# Designing an antibody Fv against a Methanobrevibacter DUF2283 domain-containing protein

Target sequence: MISKTFKAETDYDYDLDIYSITSCEDFDFKRSLEIEEGIILDFDINDIPISIEILDISERLNLNKKQVQSSNAHMKVKSSKDILEVCITFYVKIQEREISETIDSKIVNSYNIPEMEYITV

Starting Fv, with heavy chain (HC) and light chain (LC) each numbered sequentially: VH: QVQLQQSGPELVRPGVSVKISCKGSGYTSTDYSMHWVKQSHAESLEWIGVIYSEDRKTNYNQKFKDKATMTVDISSSTAYLELARLTSEDSAIYYCARIDTGEEKSFYWGQGTLVTVSS VL: DIVMTQTPKFLLVSAGDKVTITCKASQSINRYITWYQQKPGQSPKLLIYYFYIRYTGVPDRFTGSGYGTDFTFTISTVQAEDLAVYFCQQSKKKPNTFGGGTKVEIK

Predicted structure:
């Protein structure tokens, strides 16, 4: 299995409560896949994951919006022949402690994304 | 029922200041953002800035930083836009727009306040 | 400031026609775009936010798409009540700039 690591930036829209992780590399957008309601994974022309958008993030994590705003996140996308797995790990700072929260999703690899693993830093 | 009611039209001379109010009613949340928008004519909308109710932080469009002052009074659910030292270029309709971030996302616009600056 | 270039400025169409409006951002705004409708004498009304999400009560004939710098707003089958000026707005980077508007008139 090929594994790639790439730099990404995080962004939080406080008004809309939308969290995004976007690759810092140059890319040409091709298509999106809604991996579950309100979670959208985007791919470039080479079927490489380039960004993810998570709606209603504070509600999903059961955090207030200030905690979401101050958090950091990493994404891991693992494609196999039949399954696309997405794991997003949030590191949330509470009173100088850091806790982690995760969003995990598995869907059918309906786009036939090549077998690979992508990890953001 | 959620509503935003703005203060009435202003007809003023150059050099005067005005303060526009935007009163909310029917809201269950106190964590919102209030945006202000200037409309000089039918196809010209300009974002003035945003004020957040929770911490009173503001972000101004640099074009309006010396012109506009945004404040909120949480106890009365009222936001204010003050426009300083008016000129004819300030004549426009001014809107407040509230984004409510409570249990349900909601987007409401006030009815607009016409400001006319005449000599 | 991010410049939002909205085209066309004016459309005259018949009821039932498809309306397509585009906004091009001067730099990437990912998907942070909102579309407004302003009918004569009224305040702007939010139709679509975050490129494709229809606000509550907005009919499904209104759709949005795009990523990065190129965004499209579509009315699939325009109706007489859709006579309005339409605006895009980006919210990726402050100031949250608007497009120049598109006036849609129905024959």
């Amino acid at each position: 299995m090929i594994s790639k690591t790439f730099k990404a930036e995080t962004d939080y829209d406080y008004d809309l409560d939308i969290y995004s992780i976007t690759s810092c590399e140059d890319f040409d957008f091709k298509r999106s896949l809604e991996i579950e309601e309100g979670i959208i994974l985007d791919f470039d022309i080479n079927d490489i994951p380039i960004s993810i958008e998570i709606l209603d993030i504070s509600e999903r994590l059961n955090l207030n919006k200030k905690q979401v705003q101050s958090s950091n996140a990493h994404m891991k996308v693992k494609s196999s022949k039949d399954i696309l797995e997405v794991c997003i790990t949030f590191y949330v700072k509470i009173q100088e402690r850091e806790i982690s929260e995760t969003i995990d999703s598995k869907i059918v690899n309906s786009y036939n994304i090549p077998e690979m693993e992508y990890i953001t830093v | 029922q959620v509503q935003l009611q703005q203060s009435g039209p202003e007809l003023v001379r150059p050099g005067v200041s005005v303060k526009i109010s935007c009163k909310g009613s029917g809201y269950t949340s106190t964590d919102y953002s209030m945006h202000w928008v200037k409309q000089s004519h039918a196809e010209s909308l300009e974002w003035i800035g945003v004020i957040y109710s929770e911490d009173r932080k503001t972000n101004y469009n640099q074009k309006f930083k010396d012109k506009a002052t945004m404040t909120v009074d949480i106890s009365s659910s009222t936001a204010y836009l003050e426009l300083a030292r008016l000129t004819s270029e300030d004549s426009a309709i001014y809107y407040c727009a509230r984004i409510d971030t409570g249990e349900e996302k909601s987007f409401y616009w006030g009815q607009g306040t016409l400001v006319t600056v005449s000599s | 400031d991010i410049v939002m270039t909205q085209t066309p400025k004016f459309l005259l169409v018949s009821a039932g026609d498809k309306v397509t409006i585009t906004c091009k951002a001067s730099q990437s705004i990912n998907r942070y775009i909102t579309w407004y409708q302003q009918k004569p004498g009224q305040s702007p009304k939010l139709l679509i936010y975050y490129f494709y999400i229809r606000y509550t009560g907005v009919p499904d004939r209104f759709t949005g798409s795009g990523y990065g710098t190129d965004f499209t707003f579509t009315i699939s089958t325009v109706q007489a009540e859709d006579l309005a000026v339409y605006f895009c707005q980006q919210s990726k980077k402050k100031p949250n700039t608007f497009g120049g508007g598109t006036k849609v008139e129905i024959k």

All structures and binding effects here are computed, and experiments might show something different.

## Design 1

HC K105A (CDR-H3), LC Y49N (framework) and LC Y50P (CDR-L2) leave predicted affinity about unchanged, so the starting Fv remains the incumbent. HC 105 loses its salt bridge to target D56, and both it and LC 49 leave target L16. LC Y50 lies against target I18, E53 and L55, whereas proline reaches only L16. LC F51 picks up target I18 and E53, perhaps compensating.

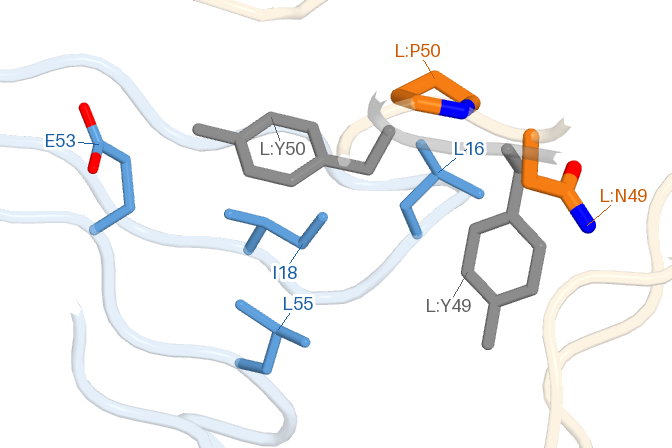
LC Y50P and Y49N near target L16, I18, E53 and L55, with old side chains gray, new ones orange and target residues blue. Only one of the repeated predictions is pictured each time, with dashes for its possible hydrogen bonds; the text counts only contacts that most of the models share.

## Design 2

With HC Y52H (CDR-H2), LC R31Y (CDR-L1) and LC Y52L (CDR-L2), the modelled interaction gets much weaker. In the incumbent, HC Y52 rests on target Y14, LC Y52 covers target I40, and LC R31 forms salt bridges with target D42 and E53. Losing that positive charge may matter, but the variant cannot be placed reliably, so its contacts are unknown.

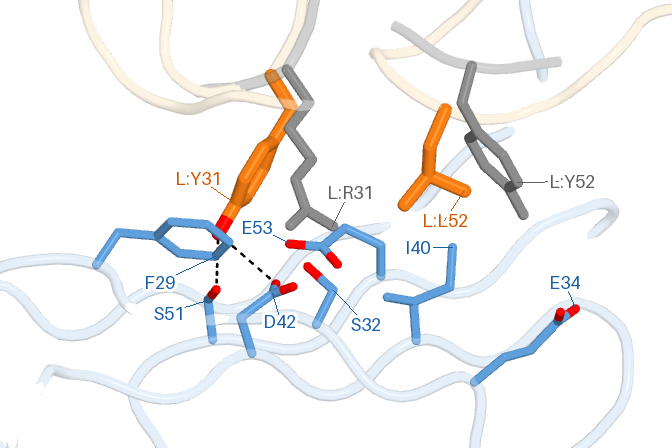
LC R31Y and Y52L with target S32, I40, D42 and E53.

## Design 3

The calculation strongly disfavors HC E54W (CDR-H2) combined with HC I99V and T101K (CDR-H3). Tryptophan replaces a hydrogen bond to target Y14 with packing, valine still meets target D15, and HC K105 slips off target L16. The new lysine lies against target K65, as threonine does, so charge repulsion is a plausible but untested cause.

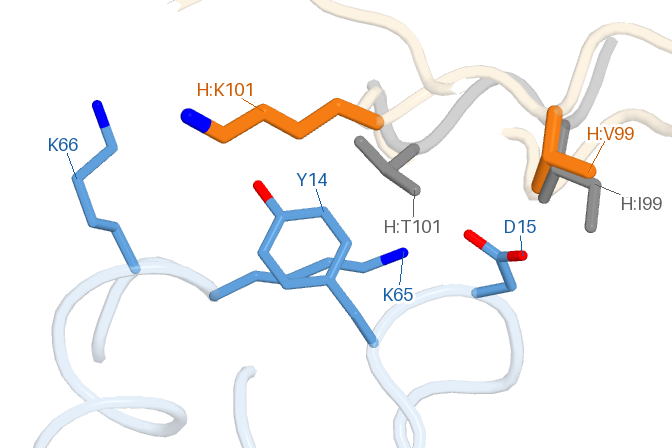
HC T101K and I99V near target D15 and K65, with the old binder overlaid on the new pose.

## Design 4

LC Y32S (CDR-L1) increases predicted affinity and gives a new incumbent. The tyrosine hydrogen-bonds to target D11 and S20 and presses against D11 and D13. Serine makes no lasting contact, while LC R31 gains packing on target E53. Lost contacts do not explain a gain, though removing a bulky ring may leave those aspartates better solvated.

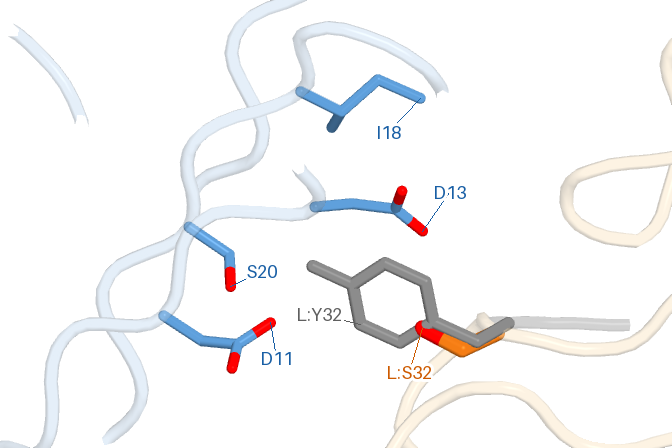
LC Y32S beside target D11, D13 and S20.

## Design 5

HC D31T (CDR-H1), Y52H and T101V make little difference to the modelled interaction, and the incumbent stays. HC 31 loses a glancing contact with target Y14, while histidine sits more closely against that ring. Valine, lacking threonine's hydroxyl, trades a hydrogen bond to target K65 for packing. LC Y50 also leaves target L16. These gains and losses may cancel.

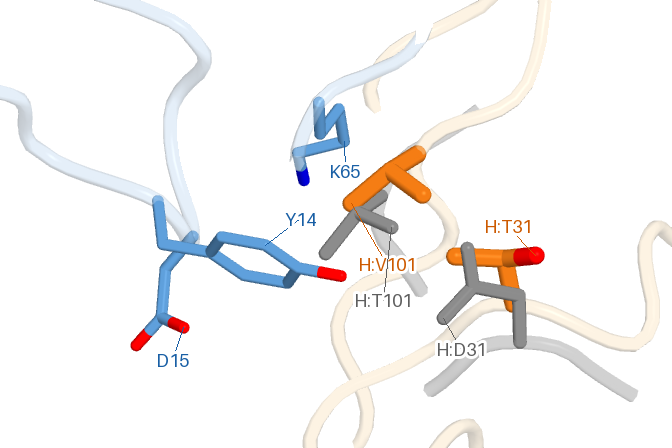
HC T101V and D31T near target Y14, D15 and K65.

## Design 6

HC M34E (CDR-H1), E54V and E103P (CDR-H3) are together favored by the calculation, and all three are carried forward. HC 34 has no persistent target contact, and HC 54 only grazes target Y14 and K66, before and after. Proline removes a negative charge close to target E59. Relief of repulsion is a reasonable explanation, although this mutation is never tested alone.

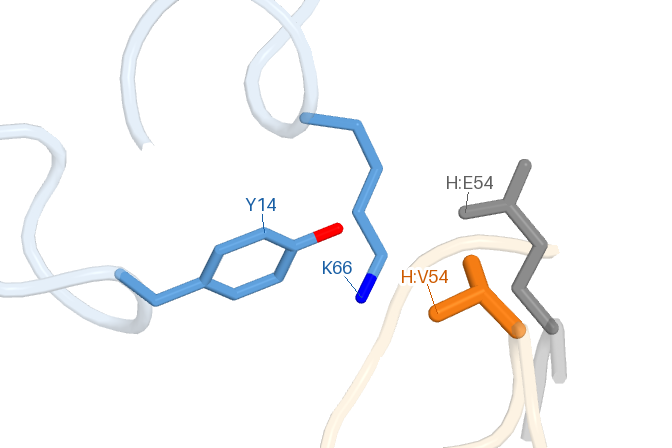
HC E54V beside target Y14 and K66.

## Design 7

Predicted affinity decreases sharply with HC S33N (CDR-H1), LC Y50L and LC Y52H. Asparagine touches target D15 without serine's hydrogen bond, though HC Y52 supplies one. Leucine keeps target I18 and L55 but misses L16 and E53, and LC Y49 also loses L16. Histidine stays on target I40. Thinner cover of the hydrophobic surface may contribute, but design 1 tolerates similar losses.

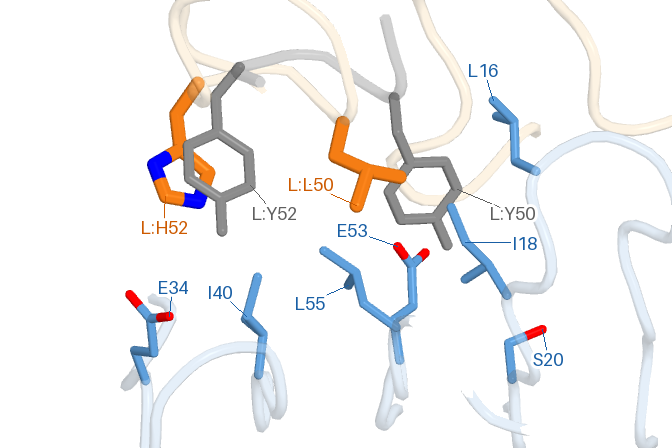
LC Y50L and Y52H near target L16, I18, I40, E53 and L55.

## Design 8

HC G102P (CDR-H3) alone leaves predicted affinity essentially level and is not kept. Neither glycine nor the more rigid proline holds a target contact. Elsewhere, HC V54 settles against target K66, while HC T101 loses its hydrogen bond to target K65 and LC K92 its salt bridge to target D11.

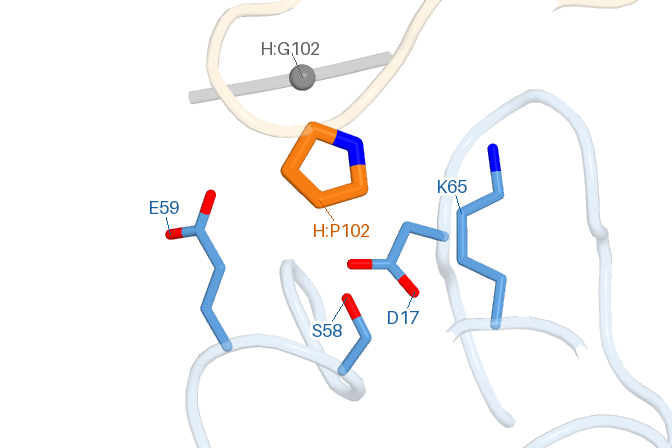
HC G102P near target S58, E59 and K65.

## Design 9

When HC G102P joins LC F51A (CDR-L2) and LC K93N (CDR-L3), the modelled interaction gets stronger, making this the incumbent. Proline now nestles against target E59 and K65. Alanine gives up a marginal contact with target I40, and LC 93 remains out of contact. LC Y50 gains a hydrogen bond to target E53, while LC Y67 loses target F27 and S51. Since proline alone is neutral, the gain seems to need one or both LC mutations.

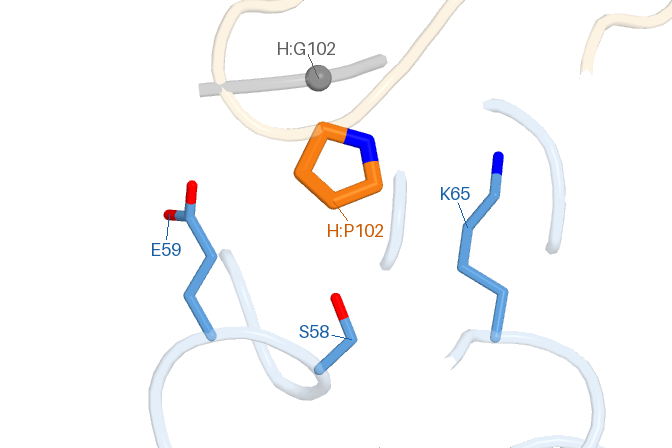
HC G102P with target S58, E59 and K65.

## Design 10

The calculation is roughly indifferent to HC P103K, LC N30G (CDR-L1) and LC A51N, so the incumbent stands. Lysine, like proline, only brushes target E59 and forms no salt bridge. Glycine drops a faint contact with target T22, and LC 51 stays clear of the target. These peripheral positions appear tolerant.

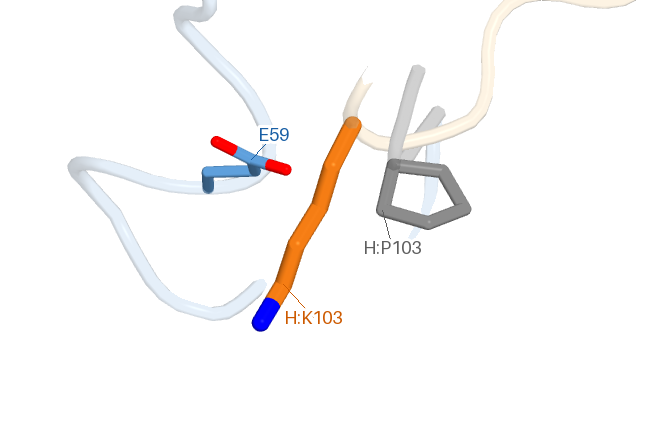
HC P103K beside target E59.

## Design 11

HC S33P, HC V54E and LC K92L (CDR-L3) decrease predicted affinity. Proline cannot donate serine's hydrogen bond to target D15, although HC Y52 again provides one. Glutamate loses valine's packing on target K66, and LC 92 skims target D11 either way. LC Y50 also loses target L16 and its hydrogen bond to E53, so the cause cannot be narrowed to one mutation.

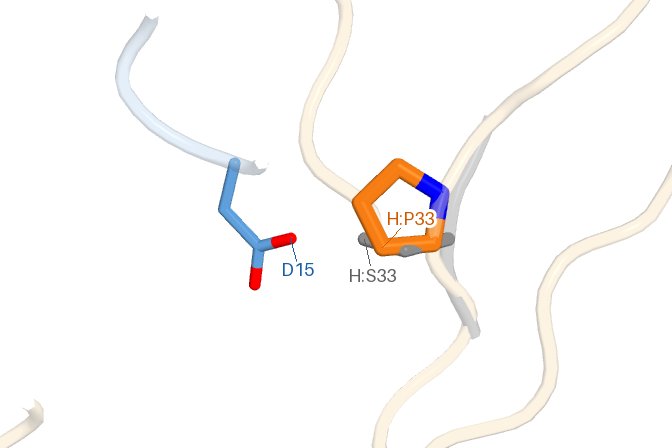
HC S33P beside target D15.

## Design 12

The combination of HC D31H, T101V and P102S is disfavored by the calculation. Histidine loses aspartate's hydrogen bond to target Y14. Valine packs against target L16, D17 and K65, but gives up threonine's hydrogen bonds to K65 and the D15 backbone. Serine loses proline's contacts with target E59 and K65. T101V is tolerated in design 5, so the cost may come from its companions or from this incumbent's richer hydrogen bonding.

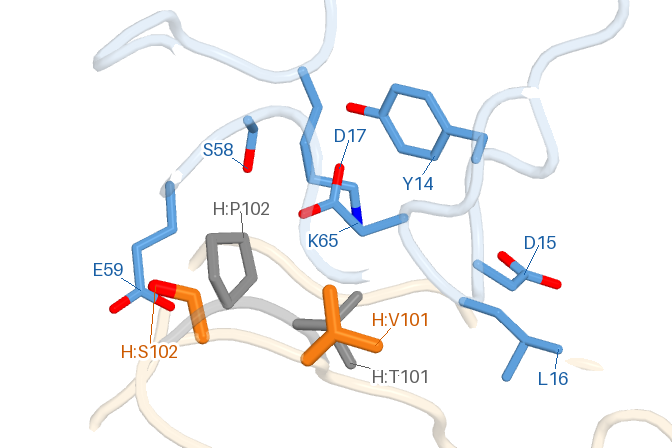
HC T101V and P102S near target D15, L16, D17, E59 and K65.

## Design 13

LC R31H makes the modelled interaction weaker. Arginine hydrogen-bonds to target S32 and pairs with both D42 and E53. Histidine, shorter and mostly uncharged, reaches only target E53, through a hydrogen bond and packing. LC Y52 also loses target I40. This acidic patch seems to need reach and positive charge.

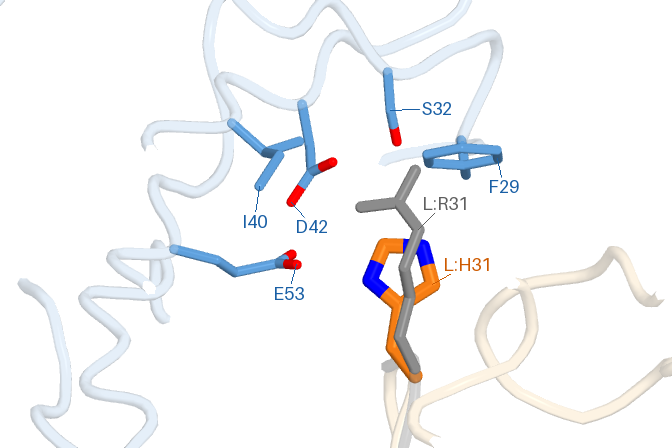
LC R31H with target S32, D42 and E53.

## Design 14

Predicted affinity decreases with LC R31S. Serine keeps none of arginine's contacts with target S32, D42 and E53, and LC Y50 loses its hydrogen bond to E53. LC Y67 regains target F27, apparently too little to offset the missing salt bridges.

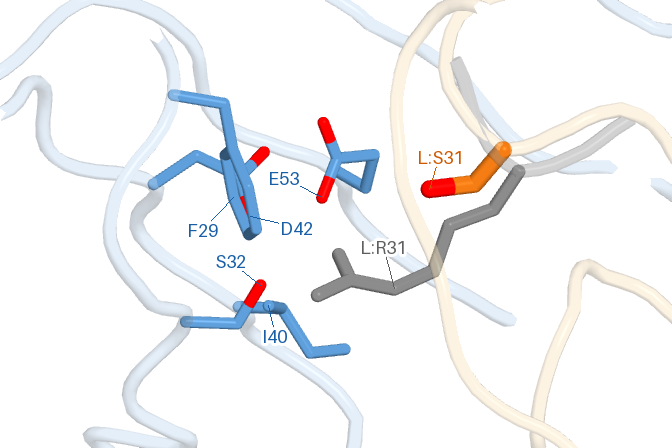
LC R31S with target S32, D42 and E53.

## What the target wants

Design 9 is the best overall, with a confidently modelled interface and far higher predicted affinity than the start. It carries HC M34E, E54V, G102P and E103P, plus LC Y32S, F51A and K93N.

Final sequence: VH: QVQLQQSGPELVRPGVSVKISCKGSGYTSTDYSEHWVKQSHAESLEWIGVIYSVDRKTNYNQKFKDKATMTVDISSSTAYLELARLTSEDSAIYYCARIDTPPEKSFYWGQGTLVTVSS VL: DIVMTQTPKFLLVSAGDKVTITCKASQSINRSITWYQQKPGQSPKLLIYYAYIRYTGVPDRFTGSGYGTDFTFTISTVQAEDLAVYFCQQSKNKPNTFGGGTKVEIK

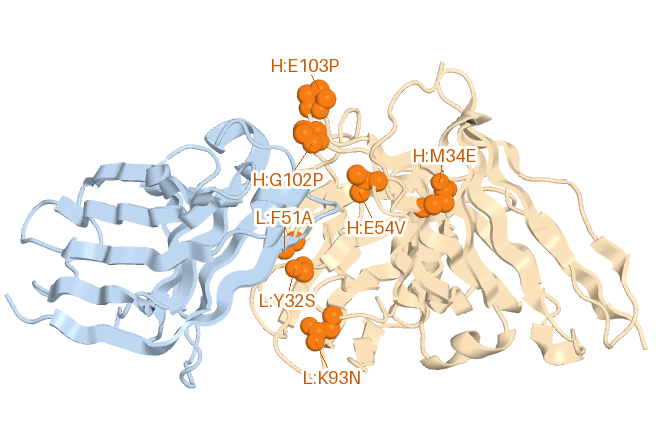
The final complex, with the target pale blue, the binder pale orange and side chains that differ from the start as orange spheres.

The predictions most clearly favor arginine at LC 31, facing target D42 and E53, and serine over tyrosine at LC 32, beside target D11 and D13.

Evidence elsewhere comes from grouped mutations and modelled contacts. The favored design offers target D15 hydrogen bonds from HC S33, H35 and T101, the last also engaging target K65. It covers target L16, I18, I40 and L55 with aromatic and aliphatic side chains at LC Y49, Y50, Y52 and I53 and HC F107. HC D55 and K105 pair with target K66 and D56, while HC V54 and P102 provide compact packing against target K66, E59 and K65.

The calculations suggest avoiding a short, neutral residue at LC 31 and, more tentatively, the loss of serine at HC 33, an acid at HC 103 near target E59, or a lysine at HC 101 near target K65.